Q: How does this starting antibody Fv sit on its target, bacterial sarcosine oxidase subunit gamma?

Target: MANVKMHEIVKMRHGVENILISDLVAENESNVQIAHKPFLSKLLTKGIHWDSKIENAIQNRFGVLPERGRAVSNNSWTAISWGGSEYLMINTNTPSVLKGLDDHKQSGEDGIIMVDVSSAYECFSISGTAAIDLIKTCCFLDVDDPSFSINSVATCRLGSFRIVMHKISQPALFDFYVERSLAIPFVRYLAVNGYPFKVSYSKS

Starting design: VH: QVQLQESGAGLVKPSETLSLTCGVAGGSINNQFLSWIRQPPGKGLEWIGEIYYTGYTNYNPSLKSRVTISVDTSKSQFSLKLSSVTAADTAVYYCARASSNNYSDPALGYWGQGTLVTVSS VL: DIQMTQSPSILSASVGDRVTITCRASQSISKYLAWYQQKPGKAPTLVIYDATKLQSGVPSRFSGTESGTEFTLTISSLQPDDFATYYCQQLDYPPYTFGQGTKLEIK

Here is the predicted structure of the unmutated complex.
């Protein structure tokens, strides 16, 4: 039986999903911690043509340019290599200021599209002494390989979910980006597969 | 301009628990690593541990059995508890935050003023 | 644990001198190294991050280099305000250990 007070669970009961998550998560010690990271300001940038100068545009506009499969930051922005000619730009300081970037979308001279995707993706932080074990159960990517270091980024599949994974810190702190419509099923998938390790879940 | 301030008792008896709180003003602690560092008088810096705002912690193995770091995001505060203290734990204790508002640069750009904690009977 | 060995322990120099402080990691830490300056009675302040990058507000006379597991902090023309104790810190893998410190004194 969960150690969360049962009357609090009952007071908040508005659907099977809350009950299912509660049944799958540990109340005490956990070896995998899942934390929702809401309210990230996210801007997806991509080239229109094969010869678009996306790297120059990212460098000029944001002051950062990651190598393939990496993330890099300055004081204002984190740039995540998103695959192909695409970059996800994150700014946690000013989630609402991205509206001004829409004014540049039709310049044409850069060959670049910039789209506010803040509400299109959710981010979950995965950590704990068994975080790597959980990831390896669900994915073929060897996330404890020394080449998968701080700020390594990979697109991978965990079960049926296509996600982008960003290693934040040693030994095992990862951010997972998943499409918003798949966020709840994704968290459940992690909780089910993480059951042997004892999973906790928190919202910020 | 981010500002950090340590608070807590400056005198602790041997075998008791040292307890400090760091308040963070002028900036969010979201997406941040928050650290405790200590410096015995006339000695070098010793990393105690860190906490991510989600509750993820790393501790110095030499102190791990005695140290607990916690965070309260609603109050923009994080804390240090060090149990079973001895005279060797007398030091200036600093709280610190990573210089970047993002995930990728753990260097400590923001430091509190430090608070001396003396362990004495 | 990654050990950080700093040298020299004490460095005597005059205003205008070029000085170099060295920090050696016991294993590869890539670029994940920071340098801090600490004046007596004060908290440390960040000087260099990512081994070579200058923190905002730090004078351009400070620079950092890396070569394998050896890292240096160089002050090209020493000013009176630069006499302090300097620490390196590795940031590759916890515990995020500091070097023992280098005291830079007036000759």
């Amino acid at each position: 039986m969960a150690n969360v007070k049962m009357h609090e669970i009952v007071k908040m009961r508005h659907g099977v999903e809350n009950i299912l998550i509660s049944d799958l998560v540990a109340e005490n010690e956990s070896n995998v911690q899942i934390a929702h990271k809401p309210f990230l300001s996210k801007l997806l940038t991509k080239g229109i043509h094969w010869d678009s100068k996306i790297e120059n545009a990212i460098q000029n506009r944001f002051g950062v340019l990651p190598e393939r499969g990496r993330a890099v930051s300055n004081n204002s922005w984190t740039a995540i290599s998103w695959g192909g000619s695409e970059y996800l730009m994150i700014n946690t300081n000013t989630p609402s200021v991205l509206k001004g970037l829409d004014d540049h979308k039709q310049s044409g001279e850069d060959g670049i599209i910039m789209v506010d995707v803040s509400s299109a993706y959710e981010c979950f932080s995965i950590s704990g002494t068994a975080a790597i074990d959980l990831i390896k159960t669900c994915c073929f990517l060897d996330v404890d390989d020394p080449s998968f270091s701080i700020n390594s980024v990979a697109t991978c599949r965990l079960g049926s979910f296509r996600i982008v994974m960003h290693k934040i810190s040693q030994p095992a702190l990862f951010d997972f980006y998943v499409e918003r419509s798949l966020a709840i099923p994704f968290v459940r998938y992690l909780a089910v597969n993480g059951y042997p390790f004892k999973v906790s879940y928190s919202k910020s | 301009q981010v500002q950090l301030q340590e608070s807590g008792a400056g005198l602790v008896k041997p075998s008791e628990t040292l307890s400090l709180t760091c308040g963070v003003a002028g900036g969010s602690i979201n997406n941040q690593f928050l650290s405790w560092i200590r410096q015995p008088p006339g000695k070098g810096l010793e990393w105690i541990g860190e906490i991510y705002y989600t509750g993820y912690t790393n501790y110095n193995p030499s102190l791990k059995s005695r140290v607990t770091i916690s965070v309260d995001t609603s109050k923009s505060q994080f804390s240090l508890k060090l149990s079973s203290v001895t005279a060797a734990d007398t030091a200036v204790y600093y709280c610190a935050r990573a210089s970047s508002n993002n995930y990728s640069d753990p260097a400590l750009g923001y430091w509190g003023q430090g608070t001396l904690v003396t362990v004495s009977s | 644990d990654i050990q950080m060995t700093q040298s020299p322990s004490i460095l005597s120099a005059s205003v205008g001198d070029r000085v170099t402080i060295t920090c050696r990691a016991s294993q590869s830490i890539s670029k994940y190294l920071a340098w801090y300056q600490q004046k007596p009675g004060k908290a440390p302040t960040l000087v260099i991050y990512d081994a070579t990058k200058l923190q905002s507000g730090v004078p351009s006379r400070f620079s950092g280099t890396e070569s394998g597991t050896e890292f240096t902090l160089t002050i090209s023309s020493l000013q009176p305000d630069d006499f302090a104790t300097y620490y390196c810190q590795q940031l590759d893998y916890p515990p995020y250990t500091f070097g023992q410190g280098t005291k830079l004194e007036i000759k």

A: Mostly through its heavy chain. Numbering runs sequentially along each chain, with H: and L: marking the binder's heavy and light chains and target residues left unprefixed. H:Phe33 in CDR-H1 and H:Tyr52 and H:Tyr56 in CDR-H2 cover a patch around Ile168 and Leu173. H:Asn31 and H:Tyr52 hydrogen-bond to Lys37, while CDR-L3 rests against Gln170 and Pro171. All structures and binding changes here come from computation, not measurement.

Q: If we make H:Y52A/H:Y56H, do we lose affinity?

A: Yes, predicted affinity falls sharply. Both tyrosines lie against Leu173, with H:Tyr52 bonding to Lys37 and H:Tyr56 to the Gln170 backbone. The candidate cannot be placed reliably, but smaller side chains plausibly give up that combination of packing and hydrogen bonding. The starting design remains the incumbent.

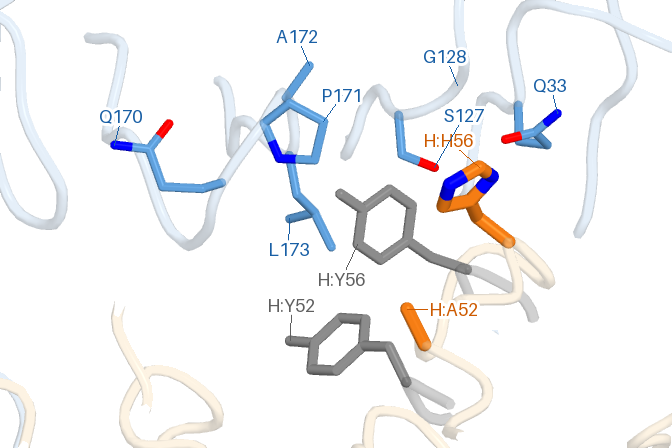
H:Y52A/H:Y56H near Ser127, Gln170 and Leu173, with old side chains gray, new ones orange and target residues blue. These views use one predicted model apiece and draw its polar contacts as dashes; the text follows the consensus of the predictions, so the two can differ.

Q: Does H:S99Q/L:S30K make this a weaker binder?

A: No, a stronger one in the predictions, and it becomes the incumbent. Neither serine has a steady contact. H:Gln99 in CDR-H3 just grazes Asn75, and L:Lys30 in CDR-L1 makes no lasting contact, so the gain is largely unexplained.

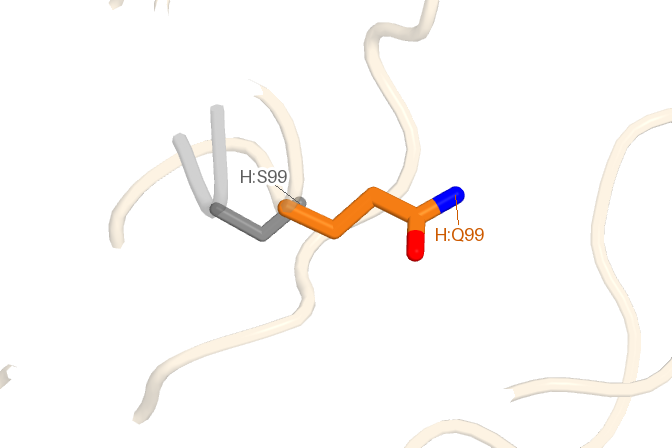
H:S99Q, with no target residue near enough to draw.

Q: Would the H:T54Y/H:Y56Q variant bind less well than the incumbent?

A: Yes, far less well, as modelled. In the incumbent's CDR-H2, H:Thr54 rests on Ala35 and H:Tyr56 on Ser127 and Leu173. The new pose is uncertain; losing the ring at 56, crowding at 54, or both could be responsible.

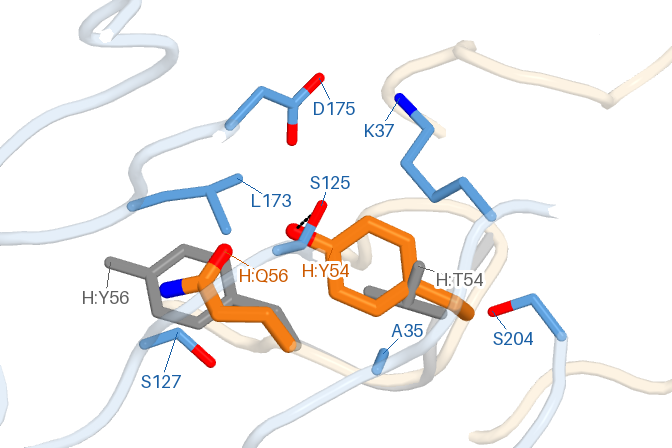
H:T54Y/H:Y56Q with Ala35, Lys37, Ser127 and Leu173.

Q: What's the binding outcome of H:N31H/L:Y93S?

A: A large predicted reduction. Histidine at H:31 keeps a contact with Thr92 and adds Leu40, but lacks the asparagine's hydrogen bond to Lys37. Serine at L:93 loses the tyrosine's packing on Gln170 and Pro171, probably because it is too short. Either loss could matter.

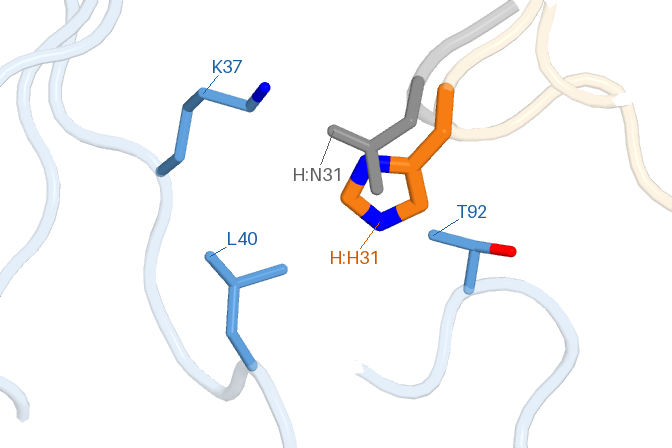
H:N31H beside Lys37, Leu40 and Thr92.

Q: Would the binder bind better or worse after H:T54I/H:Y56W/H:R97H?

A: Worse, the predictions say. Tryptophan still covers Ser127 and Leu173 and adds Ser169, but the bond to the Gln170 backbone disappears, suggesting that a ring alone may not suffice. Position H:54 moves from Ala35 to Lys37, H:97 loses a faint contact with Asn75, and H:Tyr103 comes off Ile168.

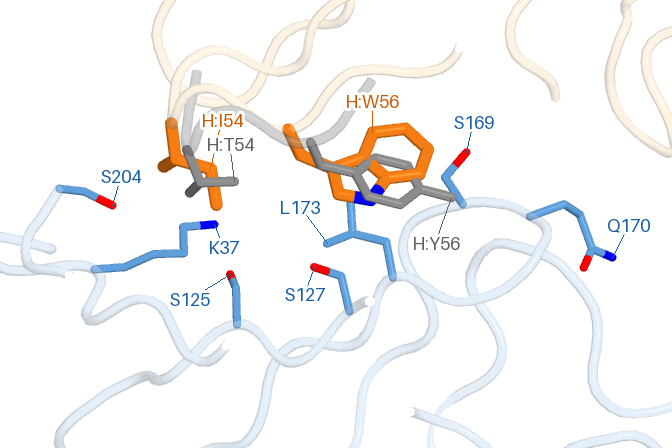
H:T54I/H:Y56W among Lys37, Ser127, Gln170 and Leu173.

Q: Does H:F33N/H:Y56L impair binding?

A: Yes, computed binding is badly impaired, and no dependable pose emerges. H:Phe33 ordinarily covers Ser169 and Leu173. Asparagine offers less nonpolar surface, and leucine's side chain cannot hydrogen-bond as H:Tyr56 can, so both may contribute.

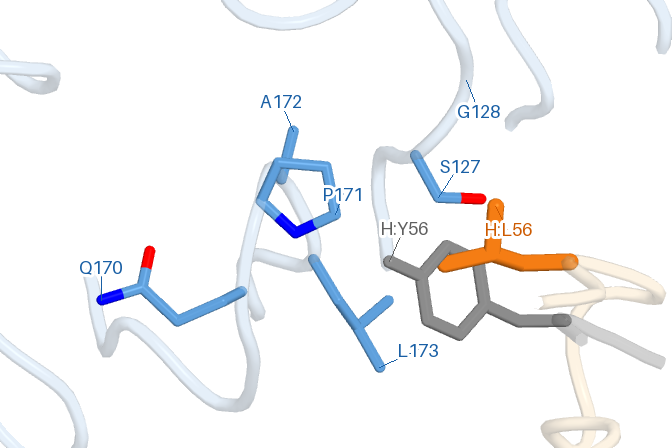
H:Y56L near Ser127, Gln170 and Leu173.

Q: If we make H:D105A/H:P106R, do we lose affinity?

A: No, we are predicted to gain it, and both substitutions carry forward. Neither original CDR-H3 residue holds a steady contact. Now H:Ala105 brushes Ile150 and H:Arg106 hydrogen-bonds to Ser169, although H:Tyr103 leaves Ile168. Arginine's reach may help, as may a loop reshaped by removing proline and a negative charge.

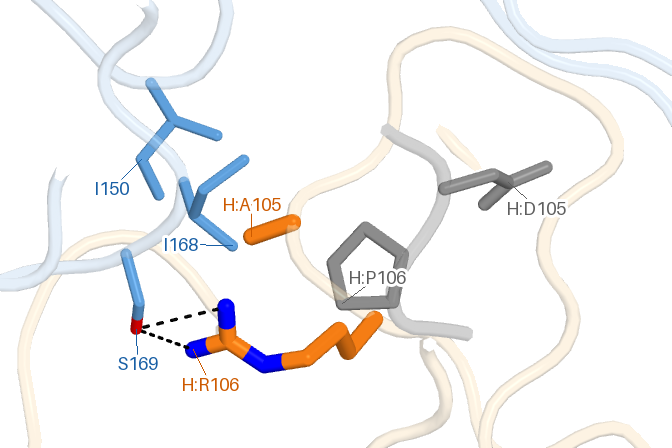
H:D105A/H:P106R with Ile150, Ile168 and Ser169.

Q: Does H:F33R/L:D92G make this a weaker binder?

A: Yes, much weaker by prediction, with no trustworthy placement. H:Phe33 lies across Ile168, Ser169 and Leu173, whereas L:Asp92 only skims Ile150 and Gln170. Putting a charge on that largely hydrophobic patch seems the likelier problem, though the two substitutions are not separated.

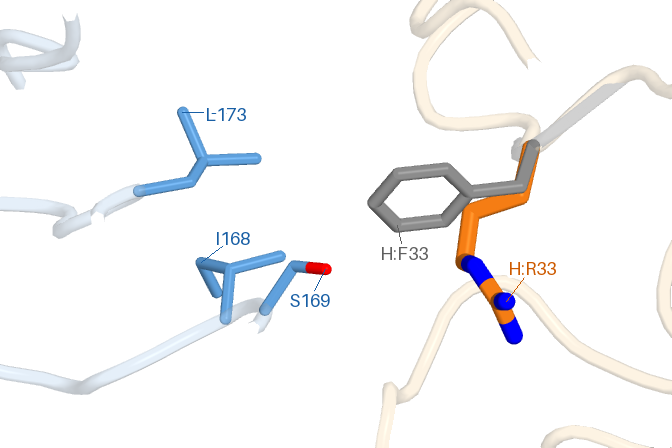
H:F33R laid onto the incumbent's pose, beside Ile168, Ser169 and Leu173.

Q: Would H:F33Q/H:S100K/H:Y103F bind less well than the incumbent?

A: Yes, it is expected to bind far less well, and its pose is unresolved. The incumbent's H:Ser100 lightly touches Ser73 through Asn75, and H:Tyr103 has only glancing contacts, including Val72 and Asn151. A polar replacement for H:Phe33 is again present, which points toward that position without proving it.

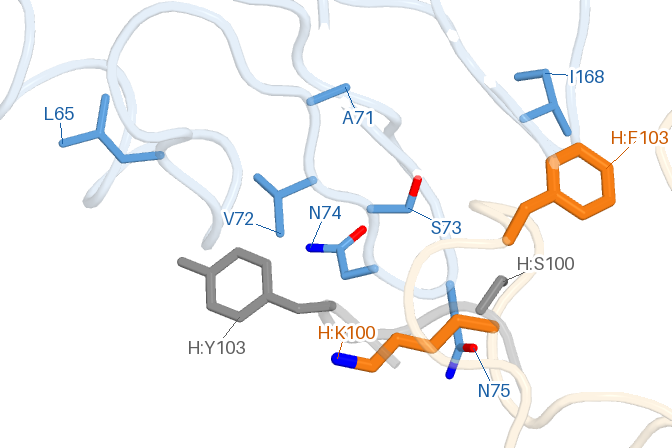
H:S100K/H:Y103F laid onto the incumbent's pose, near Leu65, Val72, Ser73 and Asn74.

Q: What's the binding outcome of H:Y103N/L:Y93N?

A: A reduction in modelled binding. Position H:103 stays marginal, now skimming Ser73, Ile150 and Asn151. L:Asn93 merely grazes Gln170, where tyrosine lies against both Gln170 and Pro171. Aromatic rings pack well on proline, so that loss is a plausible cause.

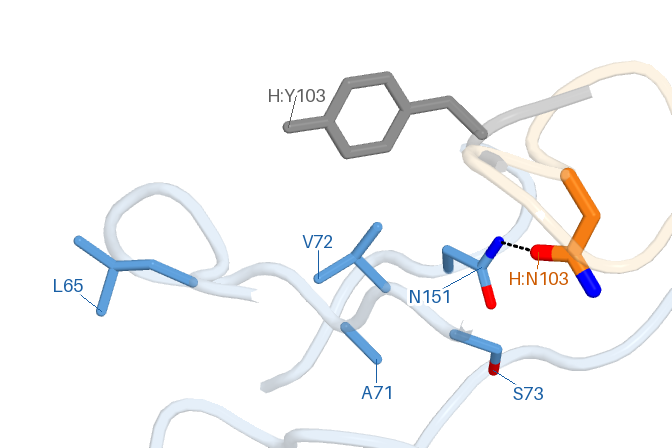
H:Y103N with Leu65, Val72, Ser73 and Asn151.

Q: Would it bind better or worse after H:N101A/H:A105Y?

A: Neither, predicted binding is similar, so the incumbent stays. Position H:101 trades packing on Asn74 for slight contact with Ser73 and Thr92. H:Tyr105 finds no steady partner where alanine brushes Ile150. These CDR-H3 sites may be tolerant, or the effects may cancel.

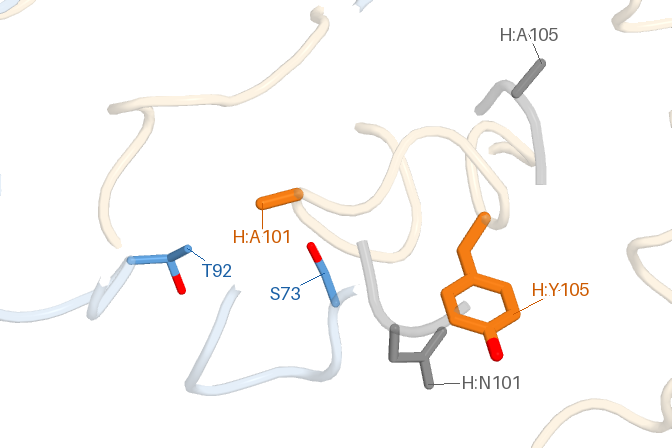
H:N101A/H:A105Y near Ser73 and Thr92, with the incumbent laid onto the new pose.

Q: Does H:S28Q/H:Y52K/H:R106M impair binding?

A: Yes, predicted binding is severely impaired, and the new contacts are uncertain. H:Ser28 has no steady contact to lose. H:Tyr52, however, bonds to Lys37 and covers Ile168 and Leu173, so lysine there could face both a like charge and a nonpolar surface. Methionine is also unlikely to reproduce H:Arg106's bond to Ser169.

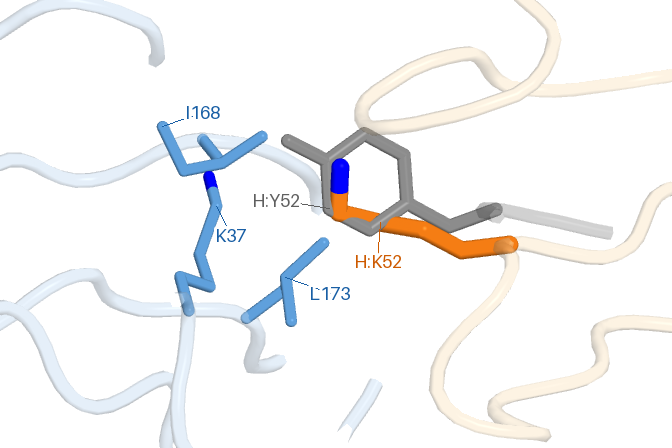
H:Y52K laid onto the incumbent's pose, with Lys37, Ile168 and Leu173.

Q: If we make H:T54N/H:N101Q, do we lose affinity?

A: Yes, computed affinity falls. H:Gln101 gains a hydrogen bond to Thr78, and L:Tyr32 gains one to Arg70. But H:101 no longer packs against Asn74, and H:54 exchanges its seat on Ala35 for faint contacts with Ala35, Ser125 and Leu173. New hydrogen bonds must compete with water and may not repay the lost packing.

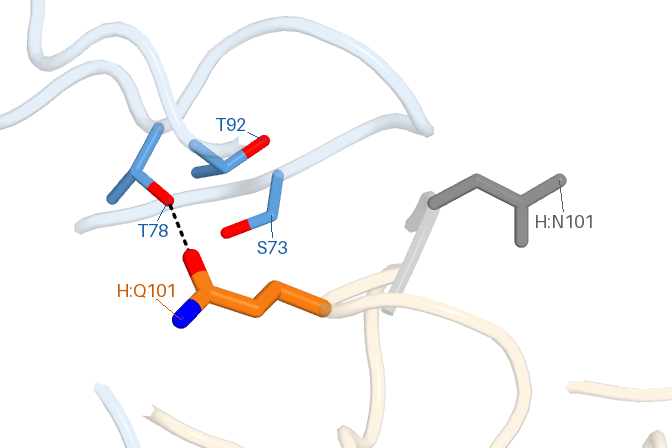
H:N101Q near Ser73, Thr78 and Thr92, with the incumbent laid onto the new pose.

Q: Does H:A98L/H:S100T/L:D92N make this a weaker binder?

A: No, it is predicted to be stronger, and this candidate takes over. H:Thr100 settles against Asn74, which serine only brushes, and the unchanged H:Ser104 now meets Val72 and Ser73, bonding to the latter's backbone. Position H:98 still has no steady contact, L:Asn92 keeps just a touch on Gln170, and H:Arg106 loses its bond to Ser169. CDR-H3 seems to fit the target strand better, though no single substitution can take the credit.

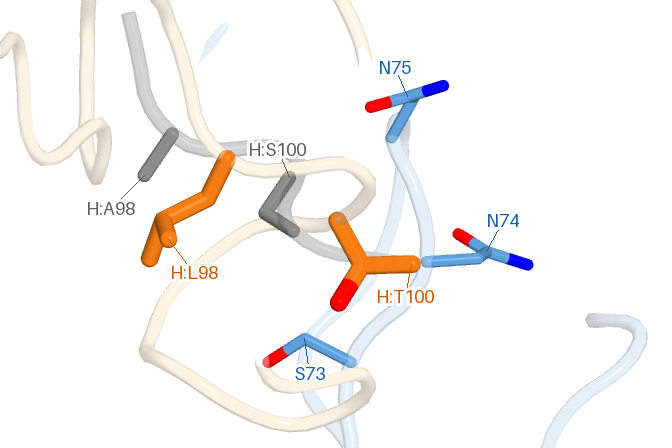
H:A98L/H:S100T with Ser73, Asn74 and Asn75.

Q: Which design is best overall?

A: That one, with predicted binding far better than at the start. It carries H:A98L/H:S99Q/H:S100T/H:D105A/H:P106R and L:S30K/L:D92N.

Final design: VH: QVQLQESGAGLVKPSETLSLTCGVAGGSINNQFLSWIRQPPGKGLEWIGEIYYTGYTNYNPSLKSRVTISVDTSKSQFSLKLSSVTAADTAVYYCARLQTNNYSARALGYWGQGTLVTVSS VL: DIQMTQSPSILSASVGDRVTITCRASQSIKKYLAWYQQKPGKAPTLVIYDATKLQSGVPSRFSGTESGTEFTLTISSLQPDDFATYYCQQLNYPPYTFGQGTKLEIK

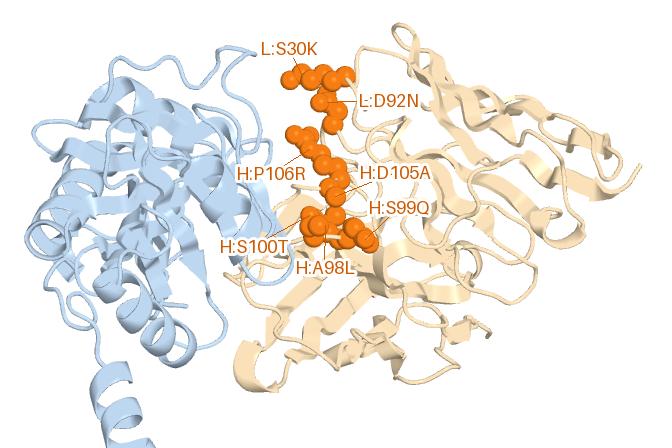
The whole final complex, with the target pale blue, the binder pale orange and side chains that differ from the start as orange spheres.

Q: What does this target want from a binder?

A: The predictions favor an aromatic core over Ile168 and Leu173: phenylalanine at H:33, and tyrosines at H:52 and H:56 that also hydrogen-bond to Lys37 and the Gln170 backbone. H:Asn31 and H:Asn58 support those same polar anchors, and L:Tyr93 covers Gln170 and Pro171.

Every predicted gain includes a CDR-H3 substitution. In the final model, that loop sets small polar side chains, H:Thr100, H:Asn101 and H:Ser104, along Val72 to Asn75, with H:Asn102 bonding to Thr78, H:Arg97 bonding to Asn75 and H:Arg106 lying on Ile150.

Because the substitutions come in groups, individual preferences remain inferences. Still, the predictions argue against polar or charged residues at H:33, against replacing the tyrosines at H:52, H:56 and L:93, and more tentatively against changing H:Thr54. They favor keeping that core and adjusting the loosely engaged parts of CDR-H3.